User: The target is a disease resistance R13L4/SHOC-2-like LRR domain-containing protein from Pentapetalae, possibly just one domain of it, and the binder is a 67-residue minibinder.

Target sequence: MTGSLSPSLCKLDKLTTLIVADWKDISGEIPACVTSLPDLRILELIGNKITGQIPENIGQLSKLTVLNLADNKICGSIPASIVNLGKLKHLELSNNQLTGEIPSDIGKLGMDLSHNHLCGPIPNGSPFDHLEASSFSNNDCLCGSPLRTC

Starting binder: KLKAFVKFKTEDGDEEEVELEQEGDDEEAQEKLLKKARKAKKKFEKKMKKKGKKGKVKKFQVIIEDN

In silico complex, binder last:
Amino acid sequence: MTGSLSPSLCKLDKLTTLIVADWKDISGEIPACVTSLPDLRILELIGNKITGQIPENIGQLSKLTVLNLADNKICGSIPASIVNLGKLKHLELSNNQLTGEIPSDIGKLGMDLSHNHLCGPIPNGSPFDHLEASSFSNNDCLCGSPLRTC
Amino acid sequence: KLKAFVKFKTEDGDEEEVELEQEGDDEEAQEKLLKKARKAKKKFEKKMKKKGKKGKVKKFQVIIEDN
């Protein structure tokens, strides 16, 4: 009943969309080579058993508009390179095991970082000053608007 | 031209695979193709409900390539 994302996915150099929602038995890590897919616009792996970290070079996906990894077992920090996703419209990372701080300088986008182990100040300014508190709820020690003052 | 390979599976274990196409290769074309995939999902759900089953799709996969 278990499977994992094969690195052979990275040979699909014309791939623009990969959605695998609620398969429940997809496990293992996101192959790092996914960051080399030149035309990828949507990566959605919601509701699986994916582990490990978000690939450090995720920011190389210059056409990415949606990153949805909600409802998995992803750990580690949000990679600093996420700020390089200039076309990103939706960052959905809720219900994982992410730690550390939220990178600053993320562009204008919708996000949900709730139900993780994030800590530290929420960056000031856009987009953070336009997001609801529920986007940051149920973390370890996040502070700053829209949450309580640090 | 974009081509979608769509797979969905209901709570009762019923499956369907469809292939869909959309002219263009930009963001607008991709959005149109995803709408077609979602319509196919809803059509399949209605079909399963007419057979007296729990027609809700629980597992959903879409692969889109630029051809």

Where is the site?

Expert: It centers on the target's strand from Thr16 to Ala21, with Lys14, Leu15 and Trp23 in the flanking loops. The binder's third strand pairs with this stretch through backbone hydrogen bonds, while its helix reaches the target's Thr17, Arg41 and Lys89. Nothing here is measured in a lab: the structures and the effect of each mutation are all computed.

User: The starting binder is our baseline. What does p.Gln30Asn do in the first trial?

Expert: Gln30, on the helix, hydrogen-bonds to the target's Thr17 and the backbone of Thr16, and rests against Arg41. Predicted affinity increases, and this variant becomes the baseline. Asn30 bonds to both threonines and still meets Arg41, although the binder's Asp25 and Asp26 lose their backbone bonds to that arginine. The shorter amide may fit the threonine pair with less strain.

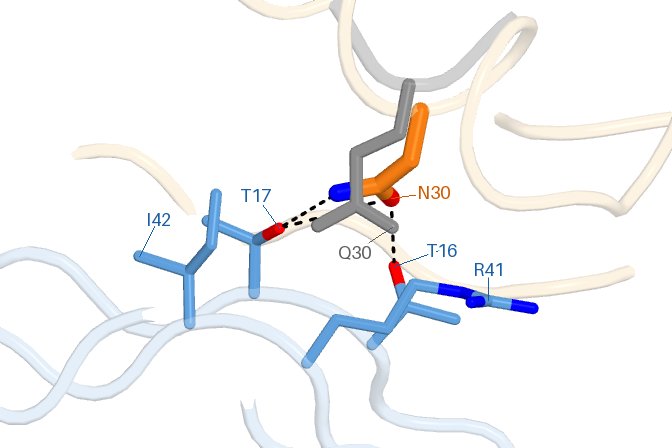
The p.Gln30Asn mutation beside target Thr16, Thr17, Arg41 and Ile42, with the old side chain gray, the new one orange and target residues blue. In every panel, a dashed line is a polar contact in that particular model; some don't hold up in repeat predictions, and the text doesn't count them.

User: What about p.Leu2Val?

Expert: Leu2, in the first strand, only grazes the target's Thr16. The calculation disfavors the mutation. Val2 has no lasting target contact, and the binder's Asn30 now packs against Thr16 but loses its bond to Thr17. A smaller side chain here may let the nearby polar contacts shift.

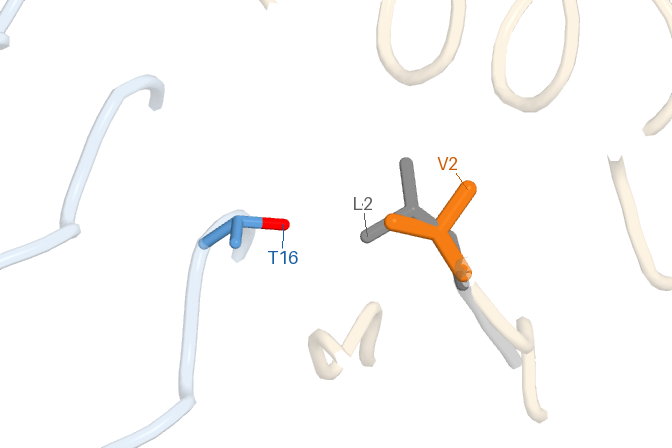
The p.Leu2Val mutation with target Thr16.

User: And p.Ile63Val/p.Asp66Pro?

Expert: Both sit in the third strand. Ile63 brushes the target's Leu15, Thr17 and Leu18, while Asp66 pairs its backbone with Lys14 and lies near the like-charged Asp39. Computed binding goes down sharply. The binder adopts a different pose, with Val63 on the target's Ile19 and Pro66 on Asp22 and Trp23. Proline lacks a backbone NH and could disrupt the pairing, but this trial doesn't separate the two mutations.

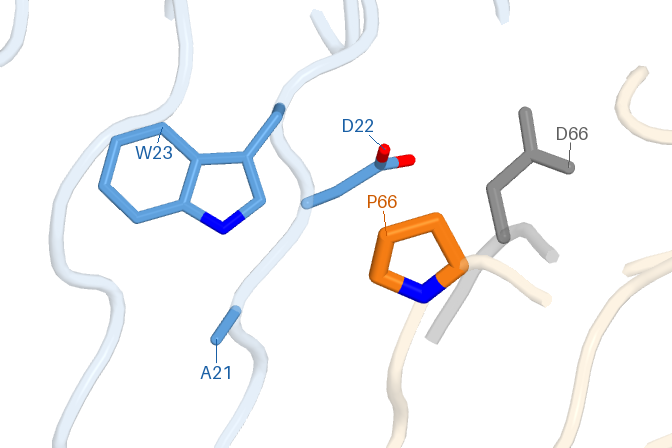
The p.Asp66Pro mutation with target Ala21, Asp22 and Trp23, the old binder overlaid on the new pose.

User: How does p.Val62Phe fare?

Expert: Val62, midway along the third strand, pairs its backbone with the target's Ile19 and packs against it. The modelled interface deteriorates badly. The model no longer places the binder reliably, probably because a phenyl ring is too bulky where the two strands meet.

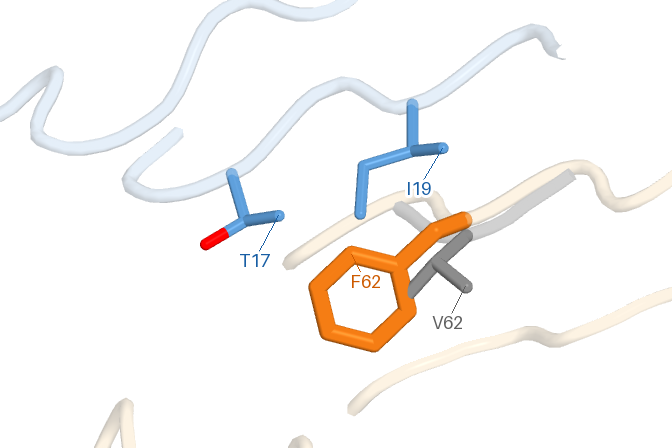
The p.Val62Phe variant overlaid on the earlier pose, with target Thr17 and Ile19.

User: What happens with p.Phe60Tyr?

Expert: Phe60, in the same strand, leans on the target's Ile19 and pairs its backbone with Ala21. The predicted effect is neutral, so the baseline stays. Tyr60 keeps both interactions and also packs against Ala21. There seems to be room for the hydroxyl, but no benefit from it.

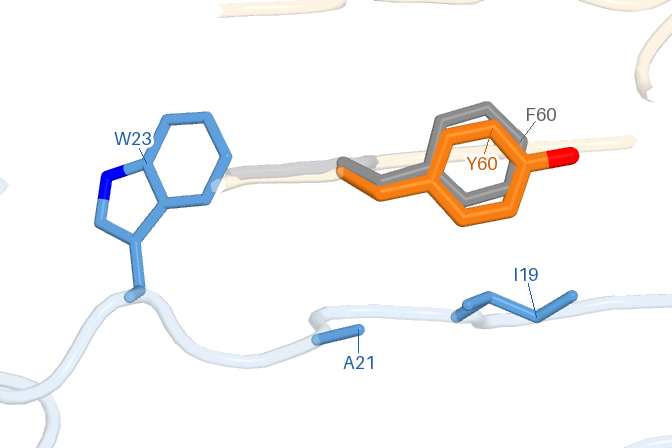
The p.Phe60Tyr mutation with target Ile19, Ala21 and Trp23.

User: And p.Arg38His?

Expert: Arg38, on the helix, makes only glancing contact with the target's Ile19. Computed binding is essentially unchanged. His38 has no persistent target contact, which suggests that the arginine's reach and charge contribute little in this baseline.

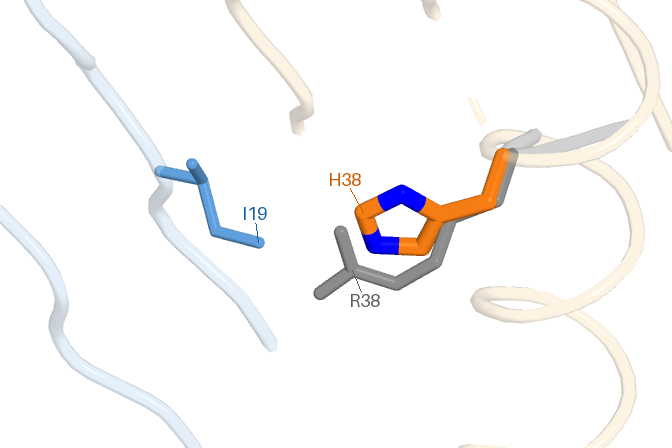
The p.Arg38His mutation with target Ile19.

User: What does p.Glu31Leu/p.Ile64Ala do?

Expert: Glu31, on the helix, just reaches the target's Lys89. Ile64, in the third strand, makes backbone hydrogen bonds with the target's Thr16 and Thr17 and packs against Thr17. Predicted affinity decreases steeply, and no dependable pose emerges. Alanine removes packing and is a poorer strand former, while leucine removes a charge near the lysine. Either could contribute.

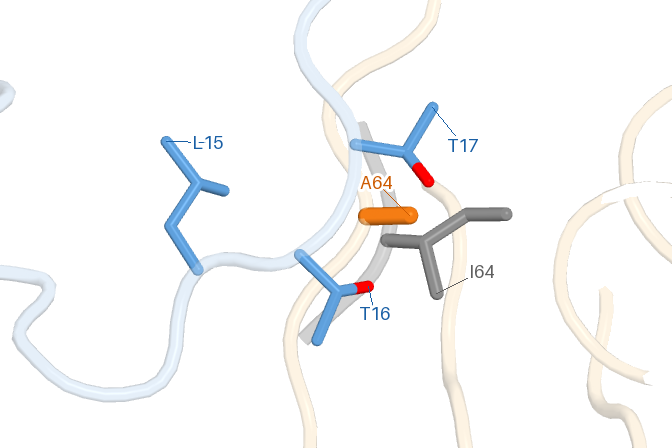
The p.Ile64Ala mutation with target Leu15, Thr16 and Thr17.

User: How about p.Gln61Ile?

Expert: Gln61, in the third strand, lies against the target's Trp23. The calculation neither favors nor disfavors the mutation. Ile61 touches Trp23 and also the target's Met1, and the binder's Phe60 gains packing on Ala21. A hydrophobic side chain apparently fits here, though the added contacts bring no clear gain.

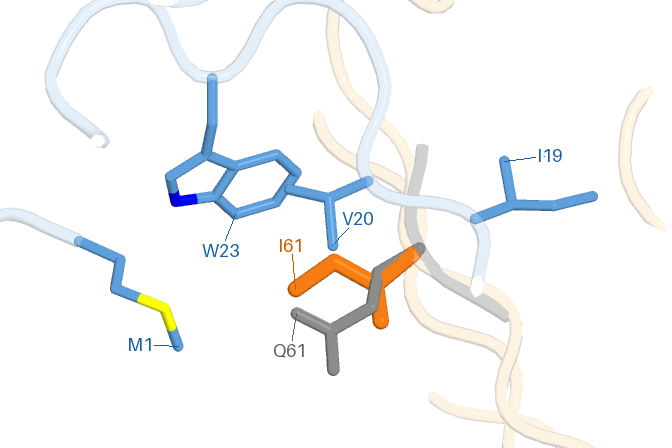
The p.Gln61Ile mutation with target Met1, Ile19, Val20 and Trp23.

User: And p.Ile63His?

Expert: Ile63 sits lightly against the target's Leu15, Thr17 and Leu18. The predicted effect is negative. His63 does pack against Leu18, but a polar ring may suit this leucine-lined patch less well than an aliphatic side chain.

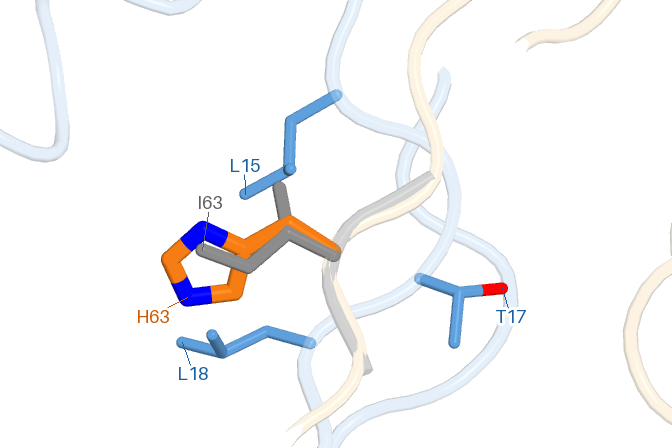
The p.Ile63His mutation with target Leu15, Thr17 and Leu18.

User: What comes of p.Leu34Gln/p.Phe60Met?

Expert: Leu34 on the helix and Phe60 on the strand both press against the target's Ile19, and Phe60 pairs with Ala21. The pair is strongly disfavored by the calculation, leaving the binder's placement uncertain. One mutation adds polarity and the other removes an aromatic ring, so the cover around Ile19 may suffer, but their shares can't be told apart here.

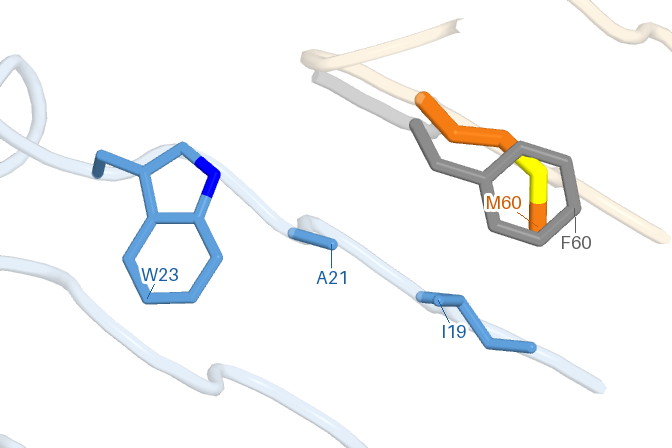
The p.Phe60Met mutation with target Ile19, Ala21 and Trp23.

User: What about p.Phe60Leu alone?

Expert: This replaces the ring that lies on the target's Ile19, beside the backbone pairing with Ala21. Computed binding goes down by a wide margin, with no trustworthy pose. Since tyrosine is tolerated and leucine is not, the position seems to need a large, flat ring rather than hydrophobicity alone.

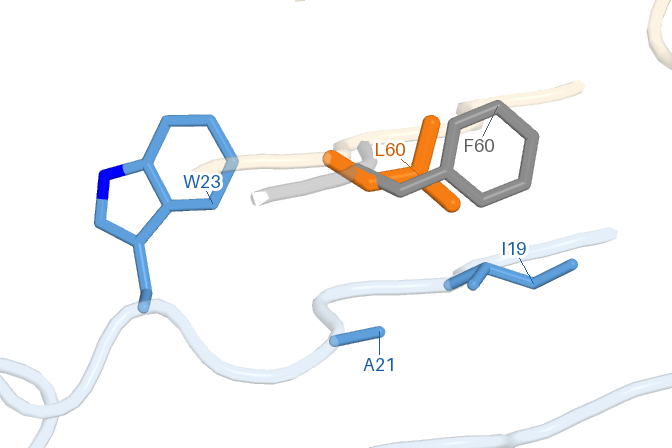
The p.Phe60Leu variant overlaid on the earlier pose, with target Ile19, Ala21 and Trp23.

User: And p.Leu34Asn/p.Ile63Leu?

Expert: Leu34 packs against the target's Ile19, and Ile63 skims Leu15, Thr17 and Leu18. Predicted affinity holds about level, so neither mutation is kept. Asn34 hydrogen-bonds to the target's Thr17 and touches Ile42, Leu63 packs against Leu15 and Leu18, and the binder's Arg38 gains a salt bridge with the target's Glu44. These contacts may offset the lost packing on Ile19.

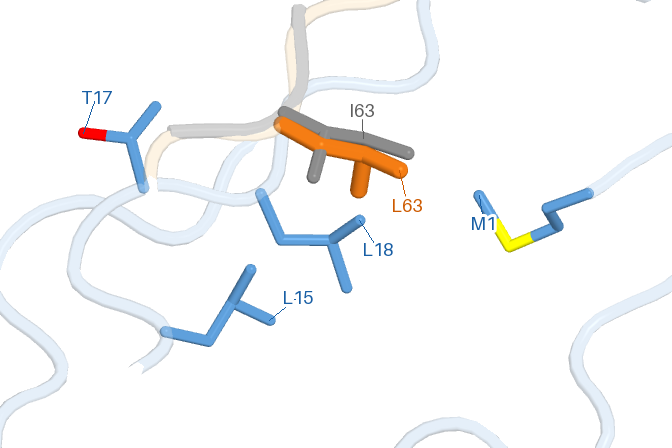
The p.Ile63Leu mutation with target Met1, Leu15, Thr17 and Leu18.

User: How does p.Lys59Phe/p.Glu65Pro turn out?

Expert: Both are in the third strand, Lys59 against the target's Trp23 and Glu65 against Leu15. The predicted effect is strongly negative, and the model cannot settle on a pose. Proline could distort the strand between the paired binder residues 64 and 66, although the phenylalanine may also be responsible.

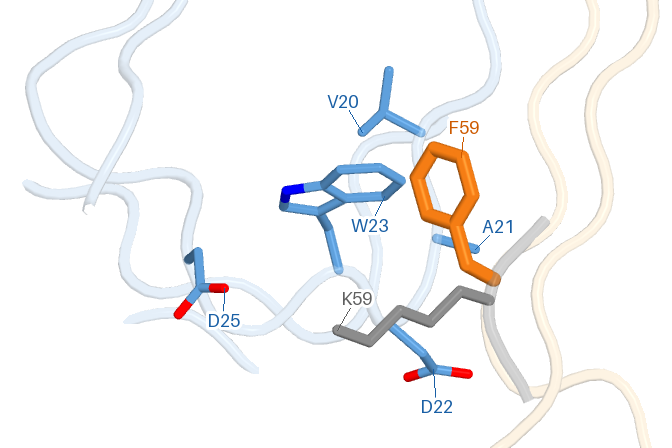
The p.Lys59Phe mutation with target Val20, Ala21, Asp22, Trp23 and Asp25.

User: What does p.Ile64Leu do?

Expert: Ile64 rests on the target's Thr17 and bonds through its backbone to Thr16 and Thr17. The modelled interface deteriorates severely, and the binder has no reliable placement. Leucine is the same size, so shape is the likely issue: isoleucine branches at the beta carbon, which favors an extended strand and may fit more snugly against the threonine.

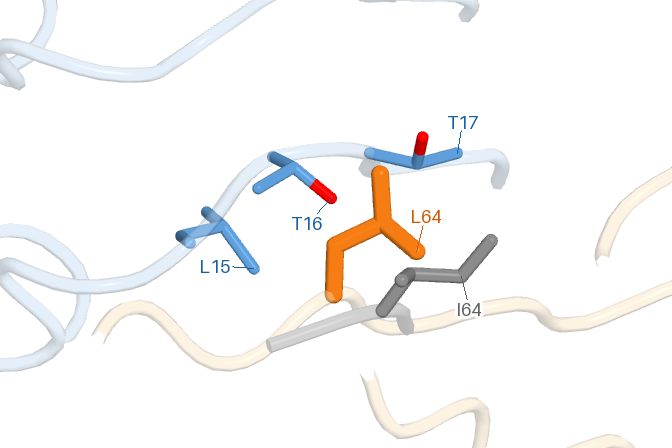
The p.Ile64Leu variant overlaid on the earlier pose, with target Leu15, Thr16 and Thr17.

User: And p.Asn30Ile/p.Ile64Phe?

Expert: Asn30 and Ile64 both hydrogen-bond to the target's Thr16 and Thr17, with Asn30 also touching Arg41. Predicted affinity decreases greatly, and no convincing pose remains. Isoleucine cannot make the amide's hydrogen bonds, and phenylalanine adds bulk where even leucine is disfavored. Either might be enough.

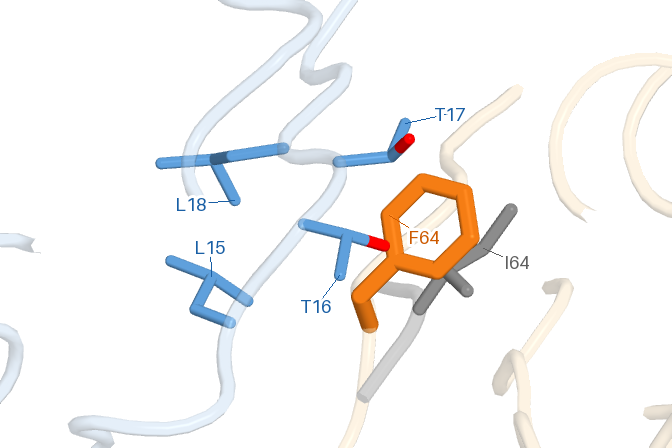
The p.Ile64Phe variant overlaid on the earlier pose, with target Leu15, Thr16, Thr17 and Leu18.

User: What about p.Leu34Ser/p.Phe60Val?

Expert: Leu34 and Phe60 both contact the target's Ile19, and Phe60 also pairs with Ala21. The calculation heavily disfavors this pair and gives no dependable pose. Both side chains shrink, which could leave Ile19 poorly covered. The result fits a need for a ring at binder position 60, but the serine's effect is not isolated.

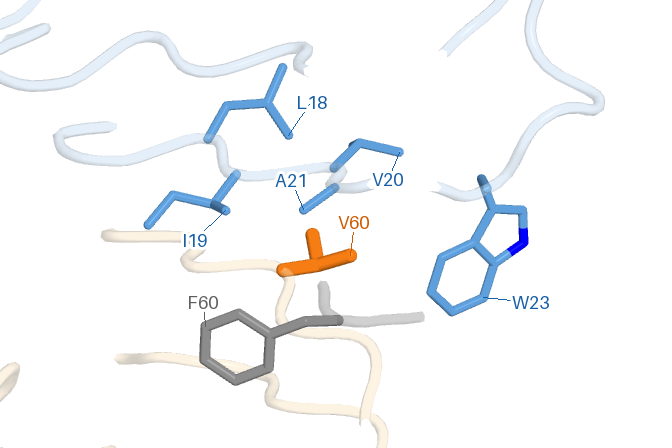
The p.Phe60Val variant overlaid on the earlier pose, with target Leu18, Ile19, Val20, Ala21 and Trp23.

User: And p.Phe60Trp?

Expert: The baseline still has Phe60 against the target's Ile19 and paired with Ala21. Computed binding stays about the same. Trp60 keeps the Ala21 pairing and adds a backbone hydrogen bond to the target's Trp23, but no longer packs on Ile19. The ring may therefore matter for supporting the binder's own strand as well as for touching Ile19.

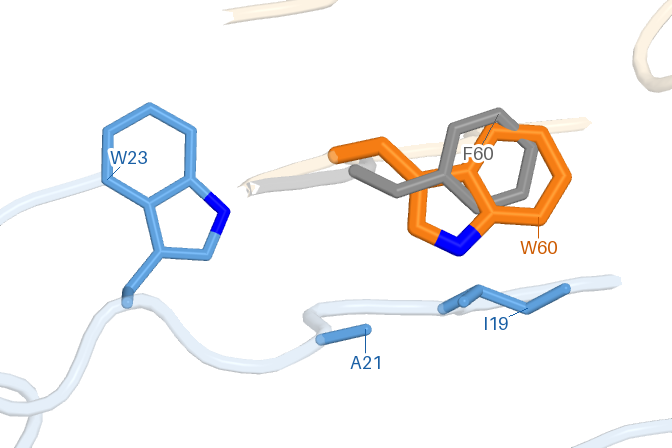
The p.Phe60Trp mutation with target Ile19, Ala21 and Trp23.

User: What happens with p.Lys58Glu/p.Gln61Leu?

Expert: In the third strand, Lys58 is in marginal contact with the target's Ala21 and Asp22, and Gln61 lies on Trp23. The modelled interface improves, and both mutations join Asn30 in the baseline. Glu58 stays peripheral and Leu61 packs against Trp23, so the contacts don't explain the gain. Leucine may suit the indole ring, or the charge reversal may help within the lysine-rich binder. Neither mutation is tested alone, and isoleucine at position 61 is neutral.

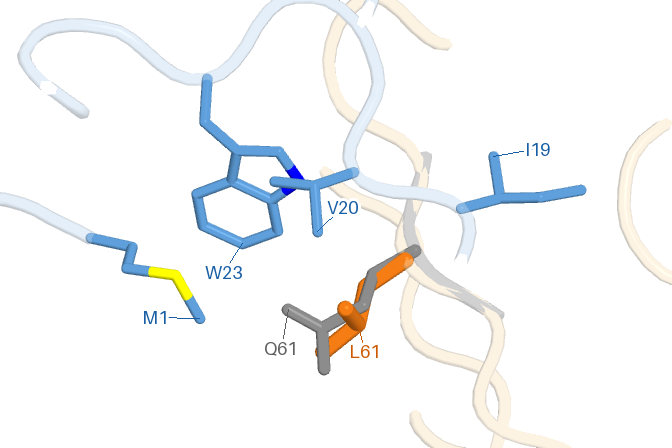
The p.Gln61Leu mutation with target Met1, Ile19, Val20 and Trp23.

User: How does p.Lys49Arg/p.Glu65Val fare?

Expert: Lys49, on the helix, has no regular contact with the target, while Glu65 lies against the target's Leu15. The predicted effect is negligible, and the baseline stands. Arg49 likewise makes no steady contact, and Val65 packs against the target's Lys14 and Leu15. Valine suits a strand, and the glutamate's charge appears dispensable.

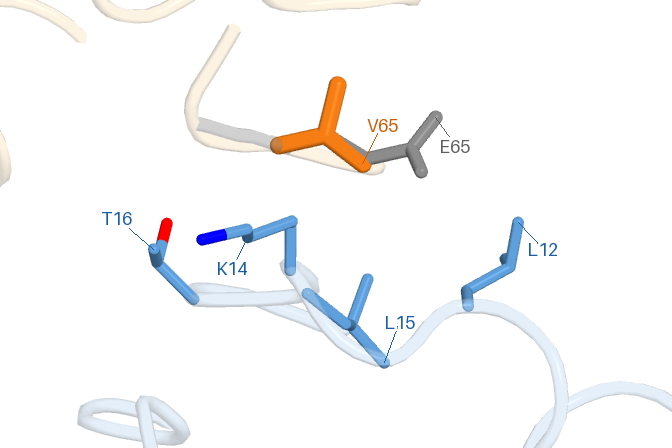
The p.Glu65Val mutation with target Leu12, Lys14, Leu15 and Thr16.

User: Which design is best overall?

Expert: The one carrying p.Gln30Asn/p.Lys58Glu/p.Gln61Leu. Its predicted affinity is far above that of the starting binder, and its interface is modelled with confidence.

Final binder: KLKAFVKFKTEDGDEEEVELEQEGDDEEANEKLLKKARKAKKKFEKKMKKKGKKGKVEKFLVIIEDN

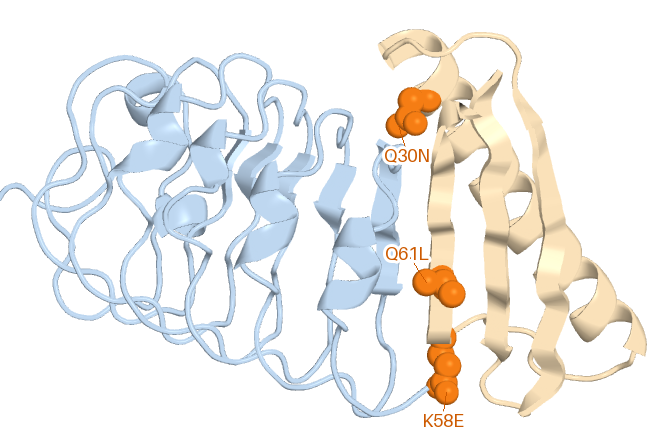
The whole final complex, with the target pale blue, the binder pale orange and the side chains that differ from the start as orange spheres.

User: What does this target want from a binder?

Expert: The predictions favor a strand that pairs along the target's edge, with binder positions 60, 62, 64 and 66 meeting the target's Ala21, Ile19, Thr16 and Thr17, and Lys14, respectively. They favor an aromatic ring at 60, whether phenylalanine, tyrosine or tryptophan, and compact beta-branched residues further along: valine at 62 and isoleucine at 64. Position 63 does best with an aliphatic side chain, and 65 accepts glutamate or valine.

The target's Trp23 is covered by the binder's Lys7, Lys59 and Leu61, the leucine being favored together with Glu58. On the helix, the calculation prefers a short amide at 30 for the target's two threonines. In the final model, the binder's Glu27 and Glu31 form salt bridges with the target's Lys89, and Leu34 packs against Ile19, though asparagine at 34 is tolerated alongside Leu63.

The predictions argue against a nonaromatic residue at binder position 60, a bulky ring at 62, replacing Ile64 even with leucine, histidine at 63 and shortening Leu2 to valine. Proline in the pairing strand also looks risky, although it appears only in double mutations.